# Designing a minibinder against SsrA-binding protein

The target is SsrA-binding protein from Cytophaga hutchinsonii.

Target sequence: MSTKEIVKNVNIKNKKASFEYEFLEKYEAGIVLKGTEIKAIRMSKASISEAYCLFDNEELWIKNMNISSYDKGSFYNHDPLSARKLLLRKAELKKLFMHSKEKGLTIIALRLFTNERGYAKIEIALAKGKKLYDKRESIKSKDNEREMQRIRI

Starting binder: DEDVENFSPEQKRSYRRNVRGIRKIYRKGFKQGKKMLREGVDKEKSIDYMAQLMKKEFLKLLEEVEDNVLDQVIKQFRKYVNLAVRRLRRQ

Predicted starting complex, target first:
Amino acid sequence: MSTKEIVKNVNIKNKKASFEYEFLEKYEAGIVLKGTEIKAIRMSKASISEAYCLFDNEELWIKNMNISSYDKGSFYNHDPLSARKLLLRKAELKKLFMHSKEKGLTIIALRLFTNERGYAKIEIALAKGKKLYDKRESIKSKDNEREMQRIRI
Amino acid sequence: DEDVENFSPEQKRSYRRNVRGIRKIYRKGFKQGKKMLREGVDKEKSIDYMAQLMKKEFLKLLEEVEDNVLDQVIKQFRKYVNLAVRRLRRQ
Repeated sequence: MSTKEIVKNVNIKNKKASFEYEFLEKYEAGIVLKGTEIKAIRMSKASISEAYCLFDNEELWIKNMNISSYDKGSFYNHDPLSARKLLLRKAELKKLFMHSKEKGLTIIALRLFTNERGYAKIEIALAKGKKLYDKRESIKSKDNEREMQRIRI
Repeated sequence: DEDVENFSPEQKRSYRRNVRGIRKIYRKGFKQGKKMLREGVDKEKSIDYMAQLMKKEFLKLLEEVEDNVLDQVIKQFRKYVNLAVRRLRRQ
């Protein structure tokens, strides 16, 4: 007789990203994790609110993803803020790399979750920053005023 | 398309609670912006400071916003920032 417990799906959303960015294209990625890290994620002891993604040597990495350490009495523990490699298909990486280098685009983490088998996945997006408000520049009017004064006799 | 009128009663209660929080943030920010203008701070600097203060307070509120009203709460906050900016520029 086997007792089967349904693993609670973890879903850690970056609500700040929804406010700060316009999402252009979304990708689902795997994450290279240590055993202690996946255990922490399954307990929802992770944060992506300050996370960002960068390419290094044509590989995509997530930085500032905080995964709480399991300390005290453990022989193995992880660095909570270590960089972690993201797993995407080569075609997806190539496309994302090409687009991520364009005008004011960035790669952000949207959602860290577990699937039904308990594997950690992360939704990332190619994104463009949103302005908080329209900064009407008085610089041009001030420059015009100074230019007009200089033209006068 | 995801108008508040289509929200369930529970979503409407959640949305209204968050809008009340947004109005508090707006009042606090605008009051601070007006104070800075009275103290002689440059208008555009006063506007930017007010907007950044409102953003800082909103990010705290955002942590508690339920997912099913999130987009509309964000839209509403942006309207209040634009309103505050317009009002302070007219001072």

All structures and effects on binding described here are computed predictions, not measurements.

## Mutant 1: L62F and V81K

Q: Our template, the best design so far, is the starting binder. Its L62, in helix 2, rests against target K15 and F19, and V81, in helix 3, against target L132. How would L62F with V81K change the interaction?

A: It would weaken it greatly, the prediction says, and no reliable binding arrangement emerges. A bulkier ring and a charge beside a leucine are both plausible culprits.

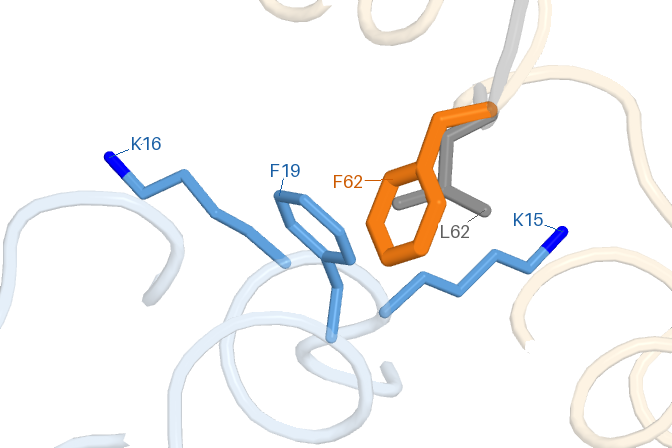
L62F overlaid on the template's pose near target K15, K16 and F19, with the old side chain gray, the new one orange and target residues blue. Each close-up shows one of several predicted models, with close polar atoms joined by dashes; the description keeps to bonds found in a majority of the models.

## Mutant 2: E44Q and V81K

Q: Binder E44, in helix 2, has no lasting contact with the target, while V81 meets target L132. What do E44Q and V81K do to affinity?

A: They lower predicted affinity sharply, again leaving no trustworthy pose. Suspicion falls on the shared V81K, since a charged lysine is a poor partner for a hydrophobic leucine.

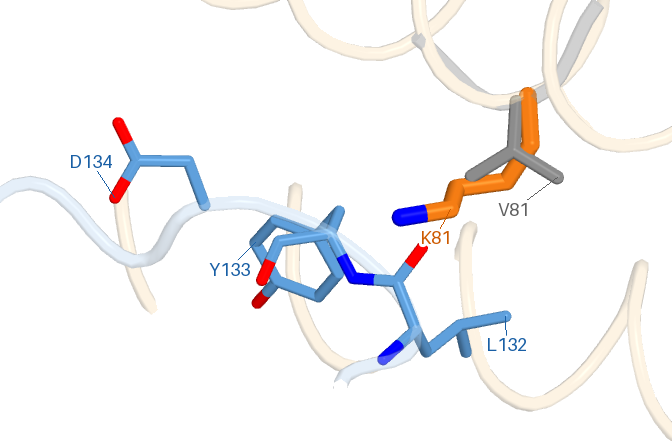
V81K overlaid on the template's pose near target L132, Y133 and D134.

## Mutant 3: L59V and V81K

Q: Binder L59, in helix 2, lies against target K16 and F19. Tell me what L59V does to affinity alongside V81K, the change facing target L132.

A: The pair lowers predicted affinity steeply, and the binder cannot be placed with confidence. V81K is common to all three losses, which suggests this position needs a nonpolar side chain, though the change is not tested alone.

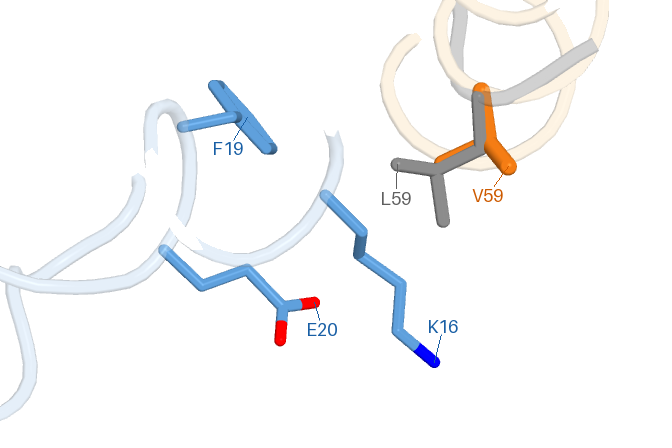
L59V overlaid on the template's pose near target K16, F19 and E20.

## Mutant 4: D1S and K79M

Q: Neither D1, at the binder's N-terminus, nor K79, in helix 3, keeps contact with the target. Is the D1S, K79M mutant a gain, a loss or neutral for binding?

A: A predicted gain, and both changes enter the template. Neither new residue engages the target, so contacts do not explain the result, and neither change can be credited alone.

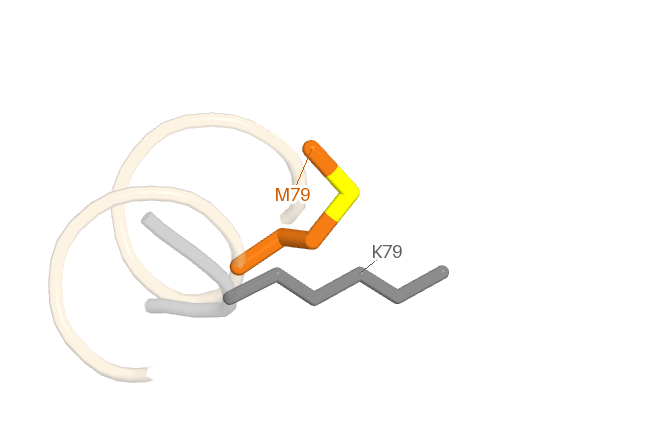
K79M, with no target residue close enough to draw.

## Mutant 5: D48N and R78E

Q: Binder D48, in helix 2, hydrogen-bonds to target Y133 and forms a salt bridge with K135. Binder R78, in helix 3, hydrogen-bonds to the backbone of target F19 and K131 and leans on F19 and the like-charged K130. Are D48N and R78E likely to reinforce the interaction?

A: No, they are predicted to undermine it, and the binder shifts. N48 keeps its hydrogen bond but loses the salt bridge. E78 pairs with target K130 but gives up arginine's backbone bonds and packing. The new charge pair probably cannot repay these combined losses.

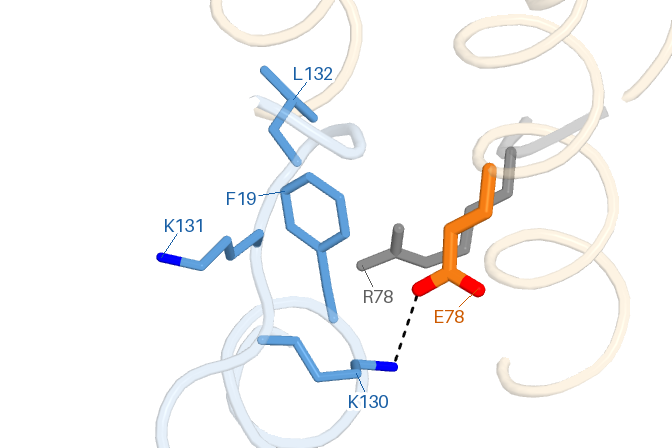
R78E near target F19, K130, K131 and L132.

## Mutant 6: N82Q

Q: Binder N82, in helix 3, only grazes target L132 and Y133. How would N82Q change the interaction?

A: It likely wouldn't change it, and the template stays. The longer glutamine reaches target Y133 and the binder moves. Binder R89 gains a hydrogen bond to the backbone of target K135, while binder D48 loses its salt bridge to that lysine, so the effects may cancel.

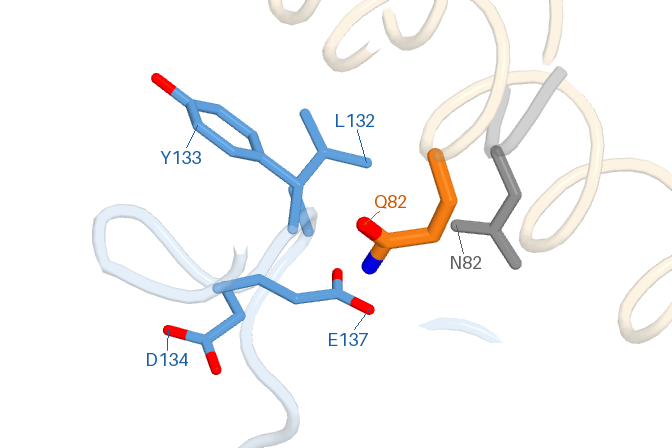
N82Q near target L132, Y133, D134 and E137.

## Mutant 7: D67W and L70E

Q: Binder D67, in the loop between helices 2 and 3, touches target K13 and forms a salt bridge with K15. Binder L70, in helix 3, lies against both lysines. What do D67W and L70E do to affinity?

A: They lower predicted affinity greatly. W67 holds no contact, E70 only brushes target K15 and S18, and binder I74 parts from S18. Moving the negative charge to position 70 apparently cannot replace the original fit against the lysines.

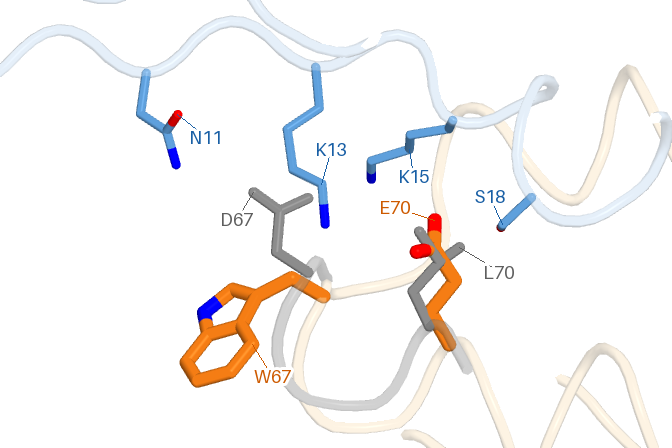
D67W and L70E near target N11, K13, K15 and S18.

## Mutant 8: D67H

Q: Now only binder D67, the partner of target K13 and K15, changes. Tell me what D67H does to affinity.

A: It lowers predicted affinity drastically, with no dependable pose. Histidine both removes the negative charge and adds a ring, and either could be responsible.

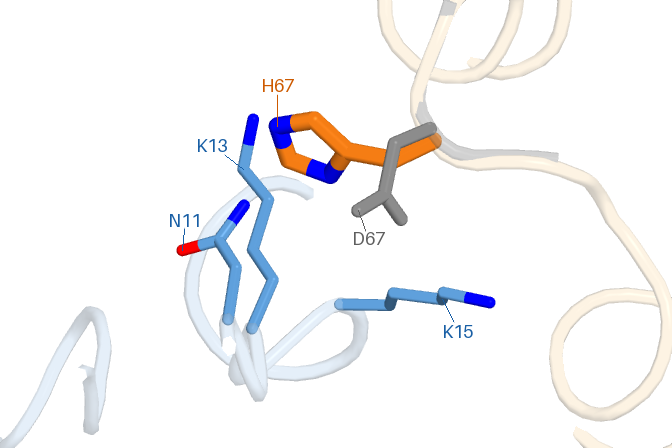
D67H overlaid on the template's pose near target N11, K13 and K15.

## Mutant 9: D67N and R89Y

Q: Binder D67 sits by target K13 and K15, while R89, late in helix 3, hydrogen-bonds to the backbone of target D134. Is D67N with R89Y a gain, a loss or neutral?

A: Neutral in the prediction, so neither change is kept. N67 loses the salt bridge but still touches target K13, and Y89 trades its hydrogen bond for contact with target S138 and K142. Asparagine resembles aspartate in shape, so size may matter more than charge at 67, unless Y89 is masking a loss.

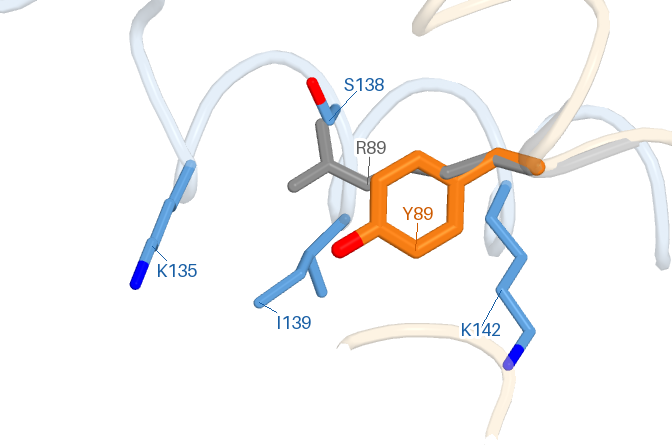
R89Y near target K135, S138, I139 and K142, with the old binder overlaid on the new pose.

## Mutant 10: A51Q and E63L

Q: In binder helix 2, A51 nestles against target L132 and Y133, and E63 just reaches target K15. Are A51Q and E63L likely to reinforce the interaction?

A: No, they are predicted to undermine it severely, and no convincing complex forms. Glutamine may be too large and polar for alanine's space, though E63L could contribute.

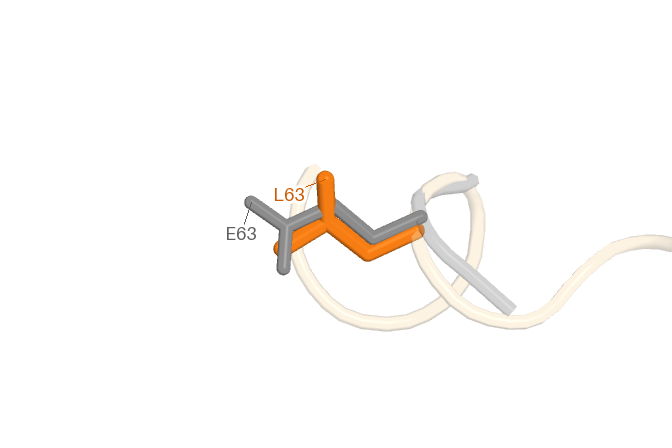
E63L overlaid on the template's pose, with no target residue close enough to draw.

## Mutant 11: A51G

Q: A51G removes the binder methyl group that meets target L132 and Y133. How would it change the interaction?

A: It would weaken it, by this prediction. G51 leaves target Y133 and scarcely reaches L132. Binder R89 loses its bond to target D134, although binder L62 gains contact with target F19. Alanine probably fills a small space while supporting the helix better than glycine.

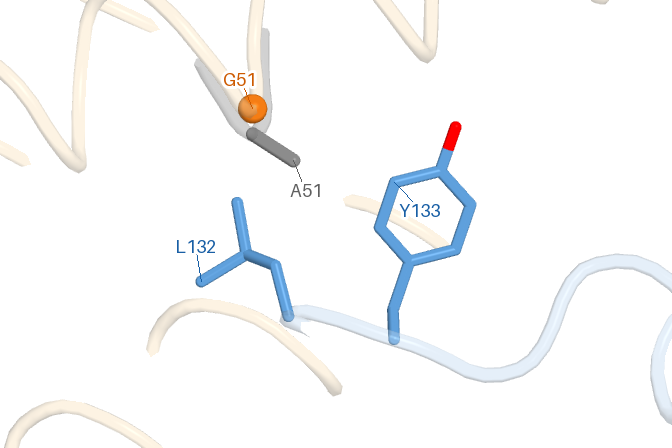
A51G near target L132 and Y133.

## Mutant 12: F77S

Q: Binder F77, in helix 3, rests against target F19. What does F77S do to affinity?

A: It raises predicted affinity, and S77 joins the template. Serine hardly reaches target F19, but binder L62 moves from target K15 to F19, and binder L59 adds contact with target E20. Binder L70 lets go of target K13. Removing the ring may let helix 2 settle better around F19.

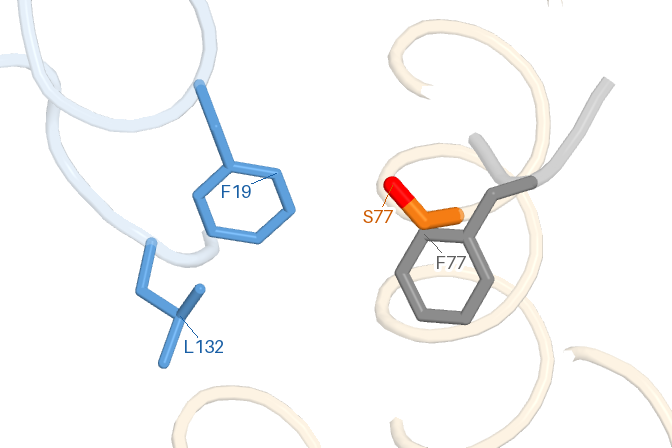
F77S near target F19 and L132.

## Mutant 13: E2L

Q: Binder E2, in the N-terminal loop, makes no consistent contact with the target. Tell me what E2L does to affinity.

A: It leaves predicted affinity about unchanged and is not kept. The leucine also stays clear of the target, so it presumably has little to offer.

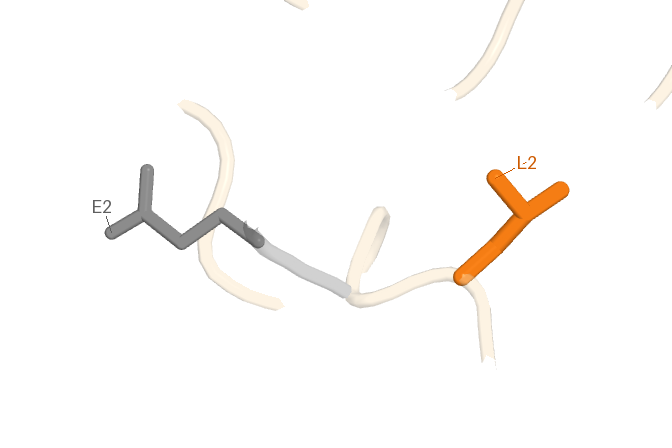
E2L, with the old binder overlaid on the new pose and no target residue close enough to draw.

## Mutant 14: E2L and L62F

Q: Binder E2 is off the interface, while L62 lies against target F19. Is E2L with L62F a gain, a loss or neutral?

A: A large predicted loss. The binder is repositioned, with F62 against target K135, R136 and I139, and L2 against target Y133 and E137. Binder D48 and R89 lose their hydrogen bonds, and L59 leaves target E20. Since E2L alone is neutral, L62F is the likely cause, perhaps because its ring cannot fit beside F19.

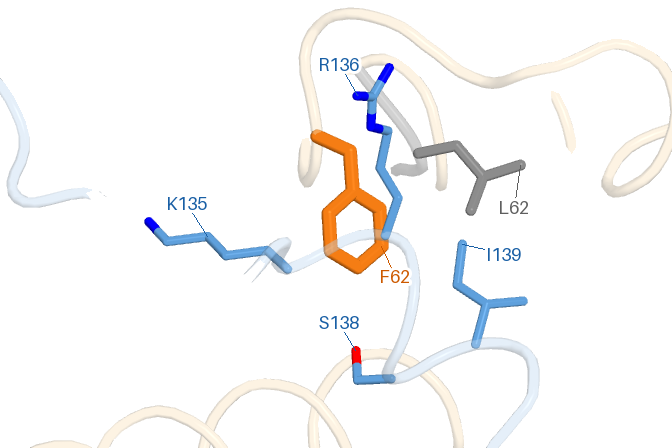
L62F near target K135, R136, S138 and I139, with the old binder overlaid on the new pose.

## Mutant 15: L59V and V85A

Q: Binder L59 spans target K16, F19 and E20, and V85, in helix 3, meets target Y133. Are L59V and V85A likely to reinforce the interaction?

A: No, they are predicted to undermine it. V59 retains only target K16, while A85 still touches Y133. Binder S77 gains contact with target F19 and binder N82 with Y133, and N82 replaces R89 in bonding to the target's D134 backbone. Valine's shorter reach may explain the loss, but V85A could share the blame.

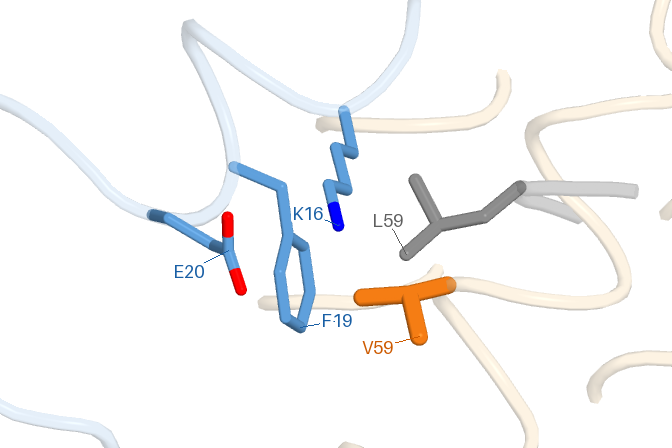
L59V near target K16, F19 and E20.

## The best design and what the target wants

Mutant 12, carrying D1S, F77S and K79M, is the best design, with a confidently modelled interface and better predicted binding than the start.

Final binder: SEDVENFSPEQKRSYRRNVRGIRKIYRKGFKQGKKMLREGVDKEKSIDYMAQLMKKEFLKLLEEVEDNVLDQVIKQSRMYVNLAVRRLRRQ

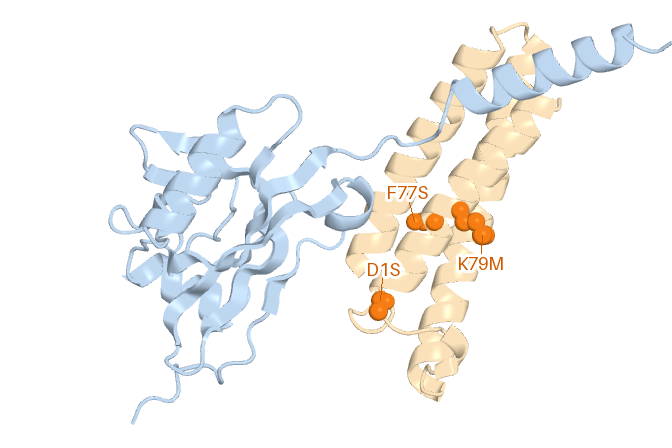
The final complex, with the target pale blue, the binder pale orange and side chains that differ from the start as orange spheres.

The predictions favor close nonpolar packing around two target patches. Target F19 is surrounded by binder K55, L59, L62, I74 and R78, with leucine favored at 59 and 62 and serine preferred to phenylalanine at 77. Target L132 and Y133 are covered by binder I47, A51, V81 and V85, where alanine suits 51 and a nonpolar side chain appears to suit 81.

Polar contacts frame these patches. Binder D48 bonds to target Y133, K55 pairs with target E20, E63 bonds to target S49, and R78 and the apparently replaceable R89 grip the target's backbone. At target K15, the predictions favor a compact aspartate, or possibly asparagine, at binder position 67, with L70 alongside.

They argue against rings at binder positions 62 and 67 and glycine at 51. Less certainly, because these changes come only in pairs, they disfavor lysine at 81, glutamine at 51, valine at 59 and glutamate at 70 or 78.